Antibody Fv variants against a carrier domain-containing protein

The target is a carrier domain-containing protein from Streptosporangiales.

Target sequence: MTAVPDPGPHADLRRWLIERVAVYLRRPPAEIDPTVKLRAYGLDSIHALSLCVDVEEAVGLLVEPTLAWDHPTIDDIAAHLADLLSGDRTGQGPADTD

Starting Fv, with heavy (HC) and light (LC) chains each numbered sequentially: VH: QVQLQESGPGLVKPSETLSLTCTVSGFFASVMTVHWVRQAPGKGLEWLGVIYPEGDTNYNTPFTSRLTISVDTSKNQFSLKLSSVTAADTAVYYCARRKQQAFWHWGQGTLVTVSS VL: EIVLTQSPDFQSVTPKEKVTITCRASQSVSNYLHWYQQKPDQSPKLLIKHASELFSGIPSRFSGSGSGTDFTLTINSLEAEDAATYYCQQSRSGPLTFGQGTKLEIK

This is the structural model for those sequences.
């Protein structure tokens, strides 16, 4: 069996998002499919704003209130958050440093 | 609640390697940017280095040849190794989680004394 | 490397007085300047991020101002519990650096 690369933060973010959405929707996490649009589960704008707050508190990223609209599935959100983490580097100032 | 806790031996002999762990609870180490900072007794804060969620590191210049920072996501732990220590490396060592450019969470710190 | 110079190194102050601590950077750090409080035998605690943003749970008597190279931490009515060492820290450019610290004592 060949080793599969560790998915890193994307897999942990996916698991965390499933748990968060499960709480908002009052469903068991096992019923939440990360490939299904959140609107199909009935996620509303109050839930979407709660998710943005939870992302800021737990992950430390500031996100637009349109997060769940711009990235309609848990997989889409996880990928987006992983990309933002990748860009949040200490010592990465403007491209030209004086 | 995110919590960080440093641990390791309090006494290390000169020329040996200082080895510390930072155990994380309340969230996933794999999504954290963690820095190590030390403070010699009675002195100020000195930045040692950082590890990013991808595993990339960046070290303060005086330490580039001696310092290794790593993460074990399965144990939810960060590690610091500093080789070839001298008395000048005696300090309290902190791990700190960076969020939005600032250190939001600090461990309690662990004193390491370098002495024969 | 960006050097942060704090002033004063030490100050003995009377409760209820206004206290001002400055931090000067050797080159511009924009607003990537943060303030920490460290009480004896404790870890540093974040007070202010990005020069002027008060961190959650920090009393409103603390405030920060400045941009670029000159920054100020203000405590508007000093309480006895504010006796501590205060550090500025820049995150604009690696290596990350701290000011040398300002120790406040209560008279």
């Amino acid at each position: 069996m060949t080793a599969v690369p560790d998915p890193g933060p994307h897999a942990d973010l996916r698991r965390w998002l499933i748990e968060r959405v499960a709480v908002y929707l009052r469903r068991p996490p096992a019923e939440i499919d990360p490939t299904v649009k959140l609107r199909a589960y009935g996620l509303d704008s109050i839930h979407a704003l709660s998710l943005c707050v939870d992302v800021e508190e737990a992950v430390g990223l500031l996100v637009e209130p349109t997060l769940a609209w711009d990235h309609p599935t848990i997989d889409d959100i996880a990928a987006h958050l992983a990309d933002l983490l990748s860009g949040d580097r200490t010592g990465q100032g403007p491209a030209d440093t004086d | 609640q995110v919590q960080l806790q440093e641990s390791g031996p309090g006494l290390v002999k000169p020329s040996e390697t200082l080895s510390l762990t930072c155990t994380v609870s309340g969230f996933f180490a794999s999504v954290m940017t963690v820095h190590w900072v030390r403070q010699a007794p009675g002195k100020g804060l000195e930045w040692l280095g950082v590890i990013y969620p991808e595993g990339d590191t960046n070290y303060n210049t005086p330490f580039t040849s001696r310092l290794t920072i790593s993460v074990d996501t399965s144990k939810n732990q960060f590690s610091l190794k500093l080789s070839s220590v001298t008395a000048a490396d005696t300090a309290v060592y902190y791990c700190a989680r960076r969020k939005q450019q600032a250190f939001w969470h600090w461990g309690q710190g662990t004193l390491v004394t370098v002495s024969s | 490397e960006i050097v942060l110079t704090q002033s004063p190194d030490f100050q003995s102050v009377t409760p209820k007085e206004k206290v001002t601590i400055t931090c000067r950077a050797s080159q511009s750090v924009s607003n990537y300047l943060h303030w920490y409080q460290q009480k004896p035998d404790q870890s540093p605690k974040l007070l202010i991020k990005h020069a002027s943003e008060l961190f959650s749970g920090i009393p409103s008597r603390f405030s920060g101002s400045g941009s670029g190279t000159d920054f100020t931490l203000t405590i508007n009515s000093l309480e006895a519990e504010d006796a501590a060492t205060y550090y500025c820290q820049q995150s604009r450019s690696g290596p990350l650096t701290f000011g040398q610290g300002t120790k406040l004592e209560i008279k």

All structures and outcomes here are computed predictions, and none has been checked by experiment.

1. The first candidate carries HC R98A in CDR-H3, and the modelled interaction gets much stronger. The starting Fv cannot be placed reliably on the target, whereas this one can, although the alanine makes no lasting contact itself. The likely benefit is the removal of a long, charged side chain that interferes with docking or with the loop's shape. This candidate becomes the template.

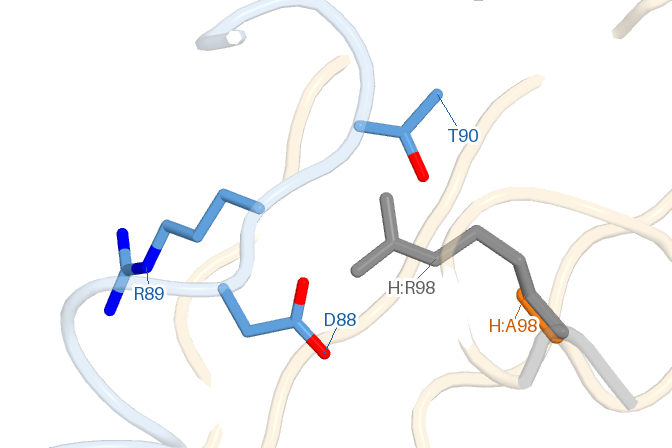
HC R98A near target D88, R89 and T90, with the old side chain in gray, the new one in orange and target residues in blue. The close-ups each come from a single predicted structure, whose polar contacts are dashed; only those that persist from model to model count as bonds in the text.

2. HC Q100S, further along CDR-H3, weakens the predicted interaction greatly. The glutamine rests against target L62, and with serine the complex has no well-defined arrangement. Serine is probably too short to reach that leucine, and the template keeps HC Q100.

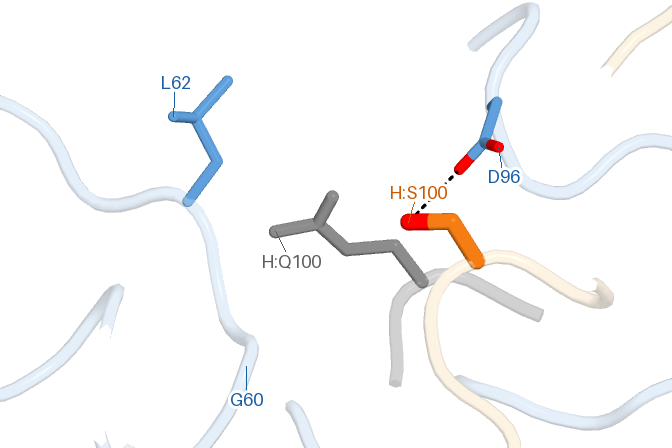
HC Q100S with target G60, L62 and D96.

3. With HC Q101L, the modelled interaction gets weaker. The glutamine only grazes target D88, Q92 and G93, while leucine lies against target R89 and T90. However, HC P53 loses target L85 and HC D56 loses target R89, suggesting that the local packing comes at the expense of CDR-H2. The glutamine stays.

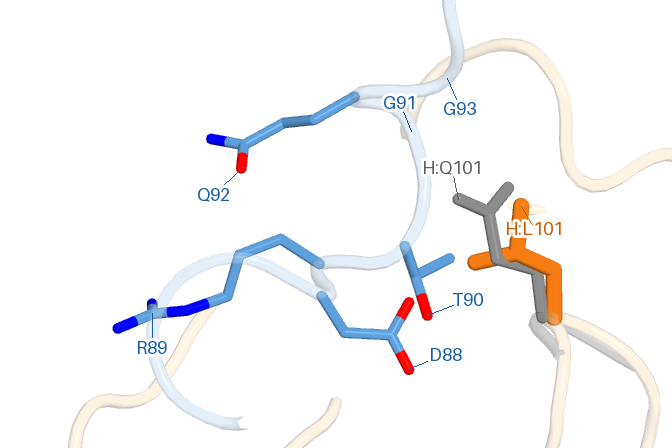
HC Q101L beside the target stretch from D88 to G93.

4. HC P53Y in CDR-H2 gives a much weaker computed interaction. The proline sits against target L85, and the tyrosine variant has no dependable placement. A large aromatic ring may not fit here, or the loop may need proline's backbone restraint. The template is unchanged.

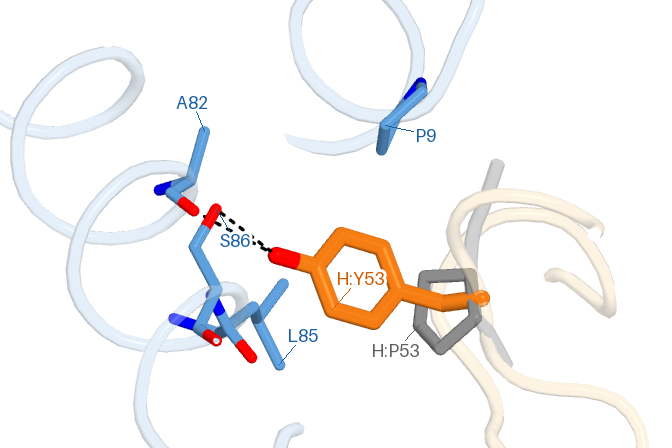
HC P53Y with target P9, A82, L85 and S86.

5. HC G55R, in the same loop, strengthens the modelled interaction. Glycine has no persistent partner, but arginine reaches D6 in the target's N-terminal loop, packing against it and forming a salt bridge. That charge pair appears to outweigh the loss of packing between HC D56 and target R89. The mutation is carried forward.

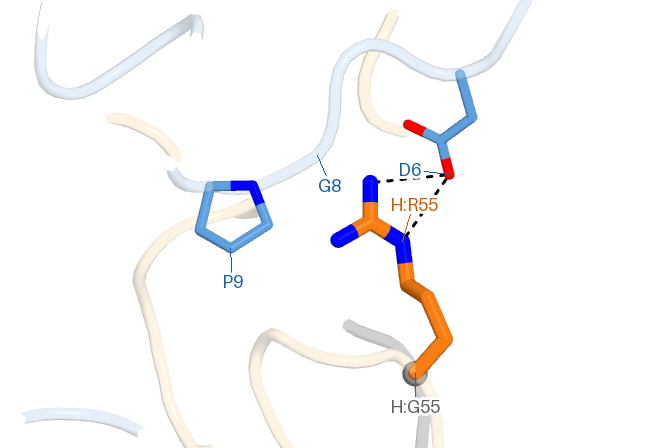
HC G55R with target D6, G8 and P9.

6. Combining HC Y52R, HC R97T and LC S93H makes the predicted interaction much weaker. In the template, HC Y52 lies against target R89 and hydrogen-bonds to the backbone of target T90, HC R97 bonds to the backbone of target A58 and V59, and LC S93 just brushes target G91. The candidate cannot be docked with confidence. An arginine facing target R89 could be repelled, and threonine probably lacks the reach of HC R97, but the effects cannot be separated. All three mutations are dropped.

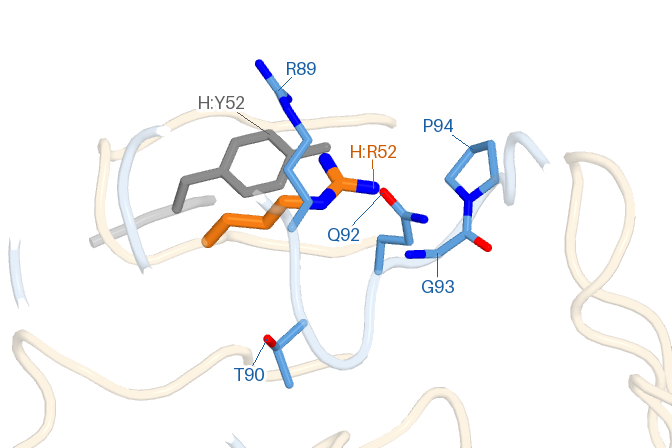
HC Y52R with target R89, T90, Q92, G93 and P94.

7. LC R92Y in CDR-L3 weakens the modelled interaction. Both residues contact target G93 and P94, but a hydrogen bond to the backbone of target P94 gives way to a main-chain bond with target G93. This exchange does not clearly explain the decline. The template keeps its arginine.

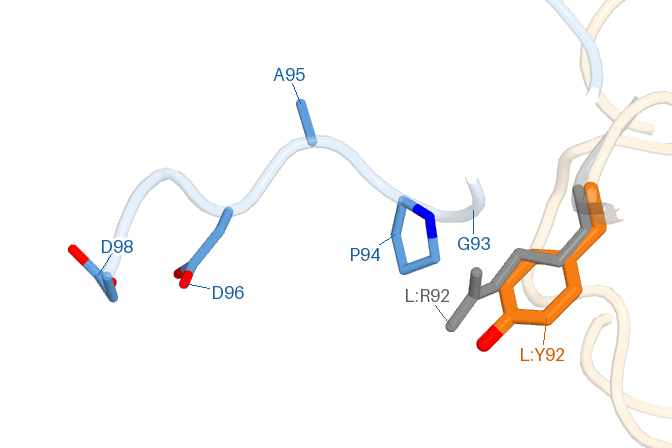
LC R92Y with target G93, P94, A95, D96 and D98.

8. Shortening an acidic side chain in CDR-H2 with HC E54D makes the computed interaction stronger. Glutamate only skims target P9, S86 and R89, whereas aspartate forms a salt bridge with that arginine. Since the charge is the same, the gain probably comes from better placement of the carboxylate. HC D54 joins the template.

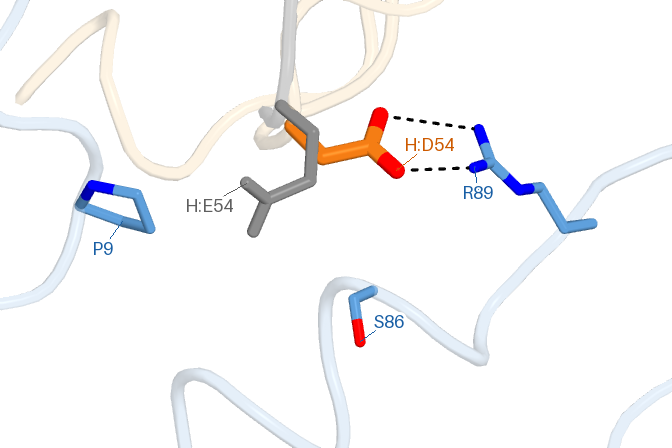
HC E54D with target P9, S86 and R89.

9. HC S30N in CDR-H1 sharply weakens the predicted interaction. The serine hydrogen-bonds to D12 on a target helix, and with asparagine no reliable complex emerges. Asparagine can also make hydrogen bonds, so the difficulty is more likely its size or geometry. Serine is retained.

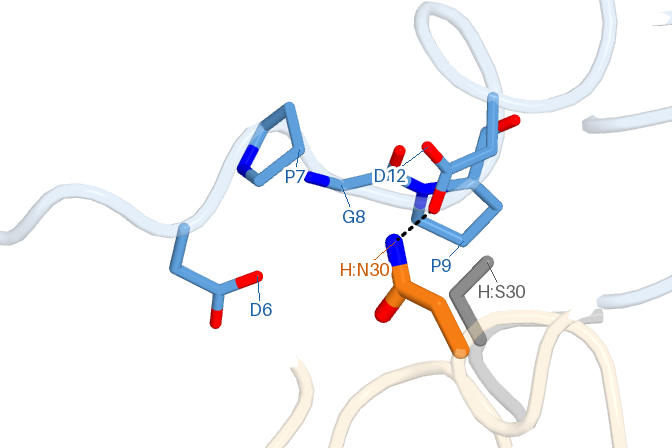
HC S30N with target D6, P7, G8, P9 and D12.

10. With HC K99I in CDR-H3, the modelled interaction becomes much weaker. Isoleucine preserves the contact with target G60 but cannot replace the lysine's hydrogen bond to the backbone of target E57, and HC P53 parts from target L85. New contacts, from the HC Q100 backbone to target D88 and from HC Q101 to target R89, apparently fail to compensate. The lysine stays.

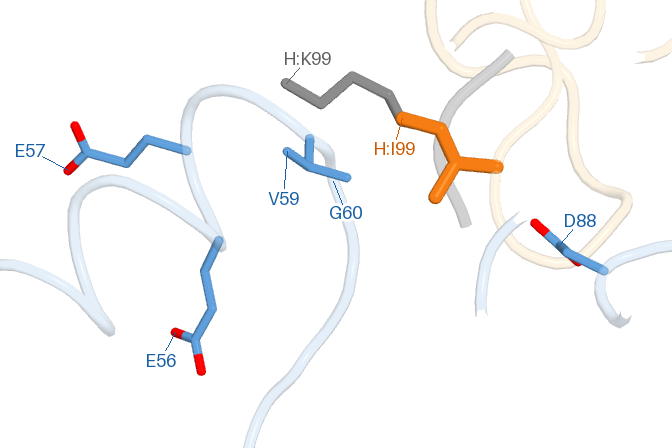
HC K99I with target E56, E57, V59, G60 and D88.

11. Three conservative mutations, HC S30T, HC R55K and LC S91T, together weaken the computed interaction. Each preserves its polar contact: respectively, the hydrogen bond to target D12, the salt bridge to target D6 and the main-chain bond to target G91. HC T30 even adds packing against target G8 and P9, as LC T91 does against target T90. The contacts do not account for the result, and no single mutation can be blamed. None is kept.

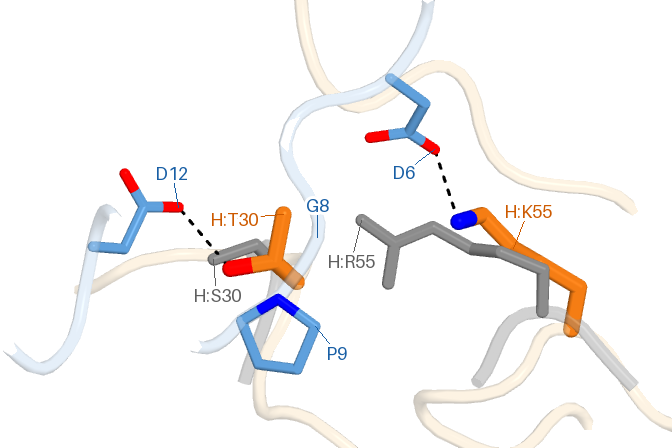
HC S30T and HC R55K with target D6, G8, P9 and D12.

12. This candidate combines HC F28Y, LC R92Y and LC L96F, and the modelled interaction gets stronger. HC Y28 keeps the packing against target D12 and W16, and LC F96 keeps that against target T90. Where LC R92 hardly meets target G91 and Q92, the tyrosine settles against both and pairs with them through main-chain hydrogen bonds. Elsewhere, HC Q101 gains contact with target R89 and a bond to the backbone of target T90, and LC Y32 meets target G91, while HC V31 loses target L85. Because LC R92Y alone is unfavorable in candidate 7, its effect may depend on its surroundings. All three mutations enter the template.

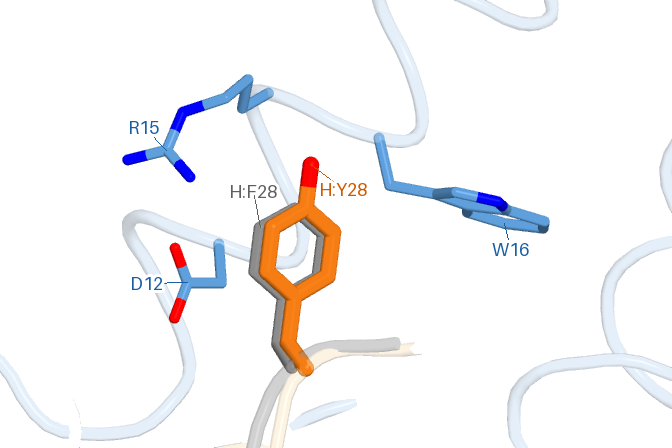
HC F28Y with target D12, R15 and W16.

13. The reversion HC Y28F leaves the predicted interaction essentially unchanged. Either ring lies against target D12 and W16, and phenylalanine also touches target R15. The hydroxyl therefore seems dispensable, which points to the LC pair as the source of the preceding gain without distinguishing between its members. The template retains HC Y28.

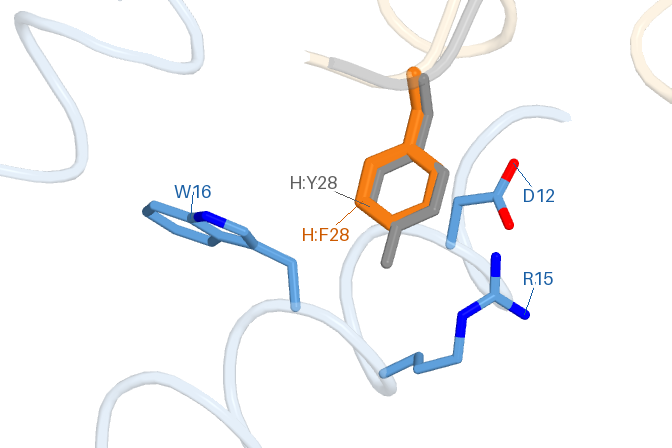
HC Y28F with target D12, R15 and W16.

14. HC Y52L in CDR-H2 leaves the modelled interaction far weaker. Tyrosine packs against target R89, while leucine only glances off target G91. Three more contacts disappear: HC P53 with target P9, HC Q100 with target L62 and HC Q101 with target R89. Instead, HC V50 meets target G91, and LC Y32 and Y92 meet target P94. The flat ring plausibly supports the arginine and so positions the target's C-terminal loop. Tyrosine stays.

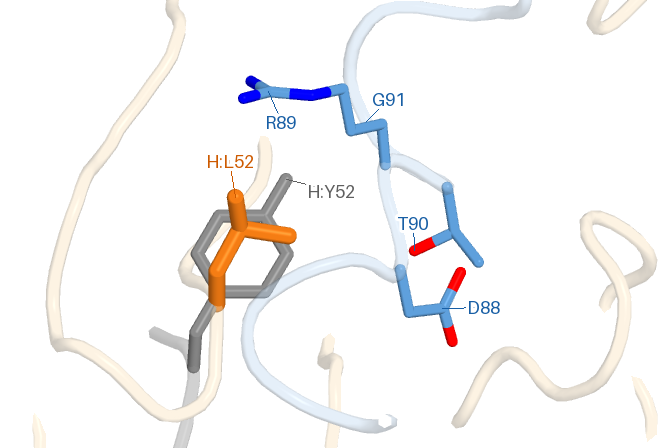
HC Y52L with target D88, R89, T90 and G91.

15. Pairing LC S93N with LC G94E in CDR-L3 strengthens the computed interaction. Asparagine keeps the serine's hydrogen bond to target Q92 and adds packing there, while glutamate rests against target T90, which glycine scarcely reaches. Fuller coverage of this target loop may explain the gain, though neither mutation is tested alone. Both are kept.

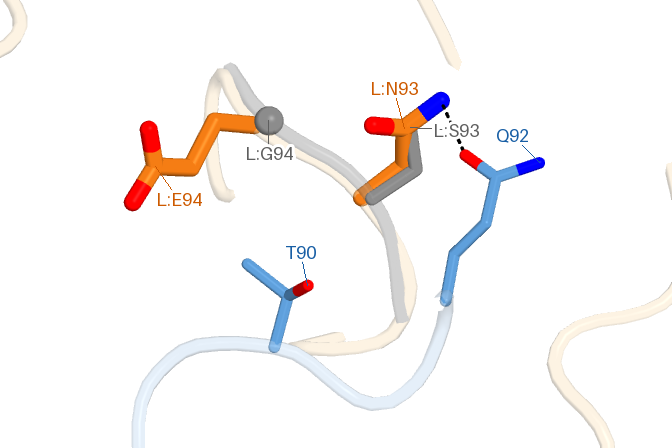
LC S93N and LC G94E with target T90 and Q92.

Candidate 15 is the best of the series, with a predicted interaction far stronger than that of the starting Fv. It carries HC F28Y, E54D, G55R and R98A, together with LC R92Y, S93N, G94E and L96F.

Final sequence: VH: QVQLQESGPGLVKPSETLSLTCTVSGFYASVMTVHWVRQAPGKGLEWLGVIYPDRDTNYNTPFTSRLTISVDTSKNQFSLKLSSVTAADTAVYYCARAKQQAFWHWGQGTLVTVSS VL: EIVLTQSPDFQSVTPKEKVTITCRASQSVSNYLHWYQQKPDQSPKLLIKHASELFSGIPSRFSGSGSGTDFTLTINSLEAEDAATYYCQQSYNEPFTFGQGTKLEIK

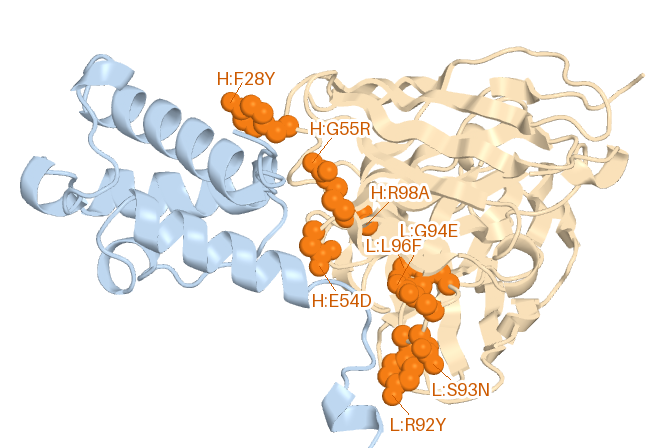
The whole final complex, with the target in pale blue, the Fv in pale orange and side chains that differ from the start as orange spheres.

Against the target's helices, the predictions favor aromatic packing and well-placed hydrogen bond donors. HC F27 covers target W16, A58 and V59, either phenylalanine or tyrosine serves at HC 28, and a small serine at HC 30 suits target D12. In CDR-H3, they favor the long polar side chains of HC R97, K99 and Q100, which reach the target backbone from E57 to G60, with alanine at HC 98.

Around target R89, the preferred arrangement is the ring of HC Y52, proline at HC 53 and aspartates at HC 54 and 56, while HC R55 pairs with target D6. The adjoining target segment, T90 to Q92, is held by HC Q101 and CDR-L3, with main-chain bonds from LC S91 and Y92 and packing from LC Y92, N93, E94 and F96.

The predictions argue against arginine at HC 98, aliphatic replacements at HC 52, 99 and 101, tyrosine at HC 53, asparagine at HC 30 and serine at HC 100. Extra local packing does not by itself mean a stronger modelled interaction, so each mutation is best judged across the whole interface.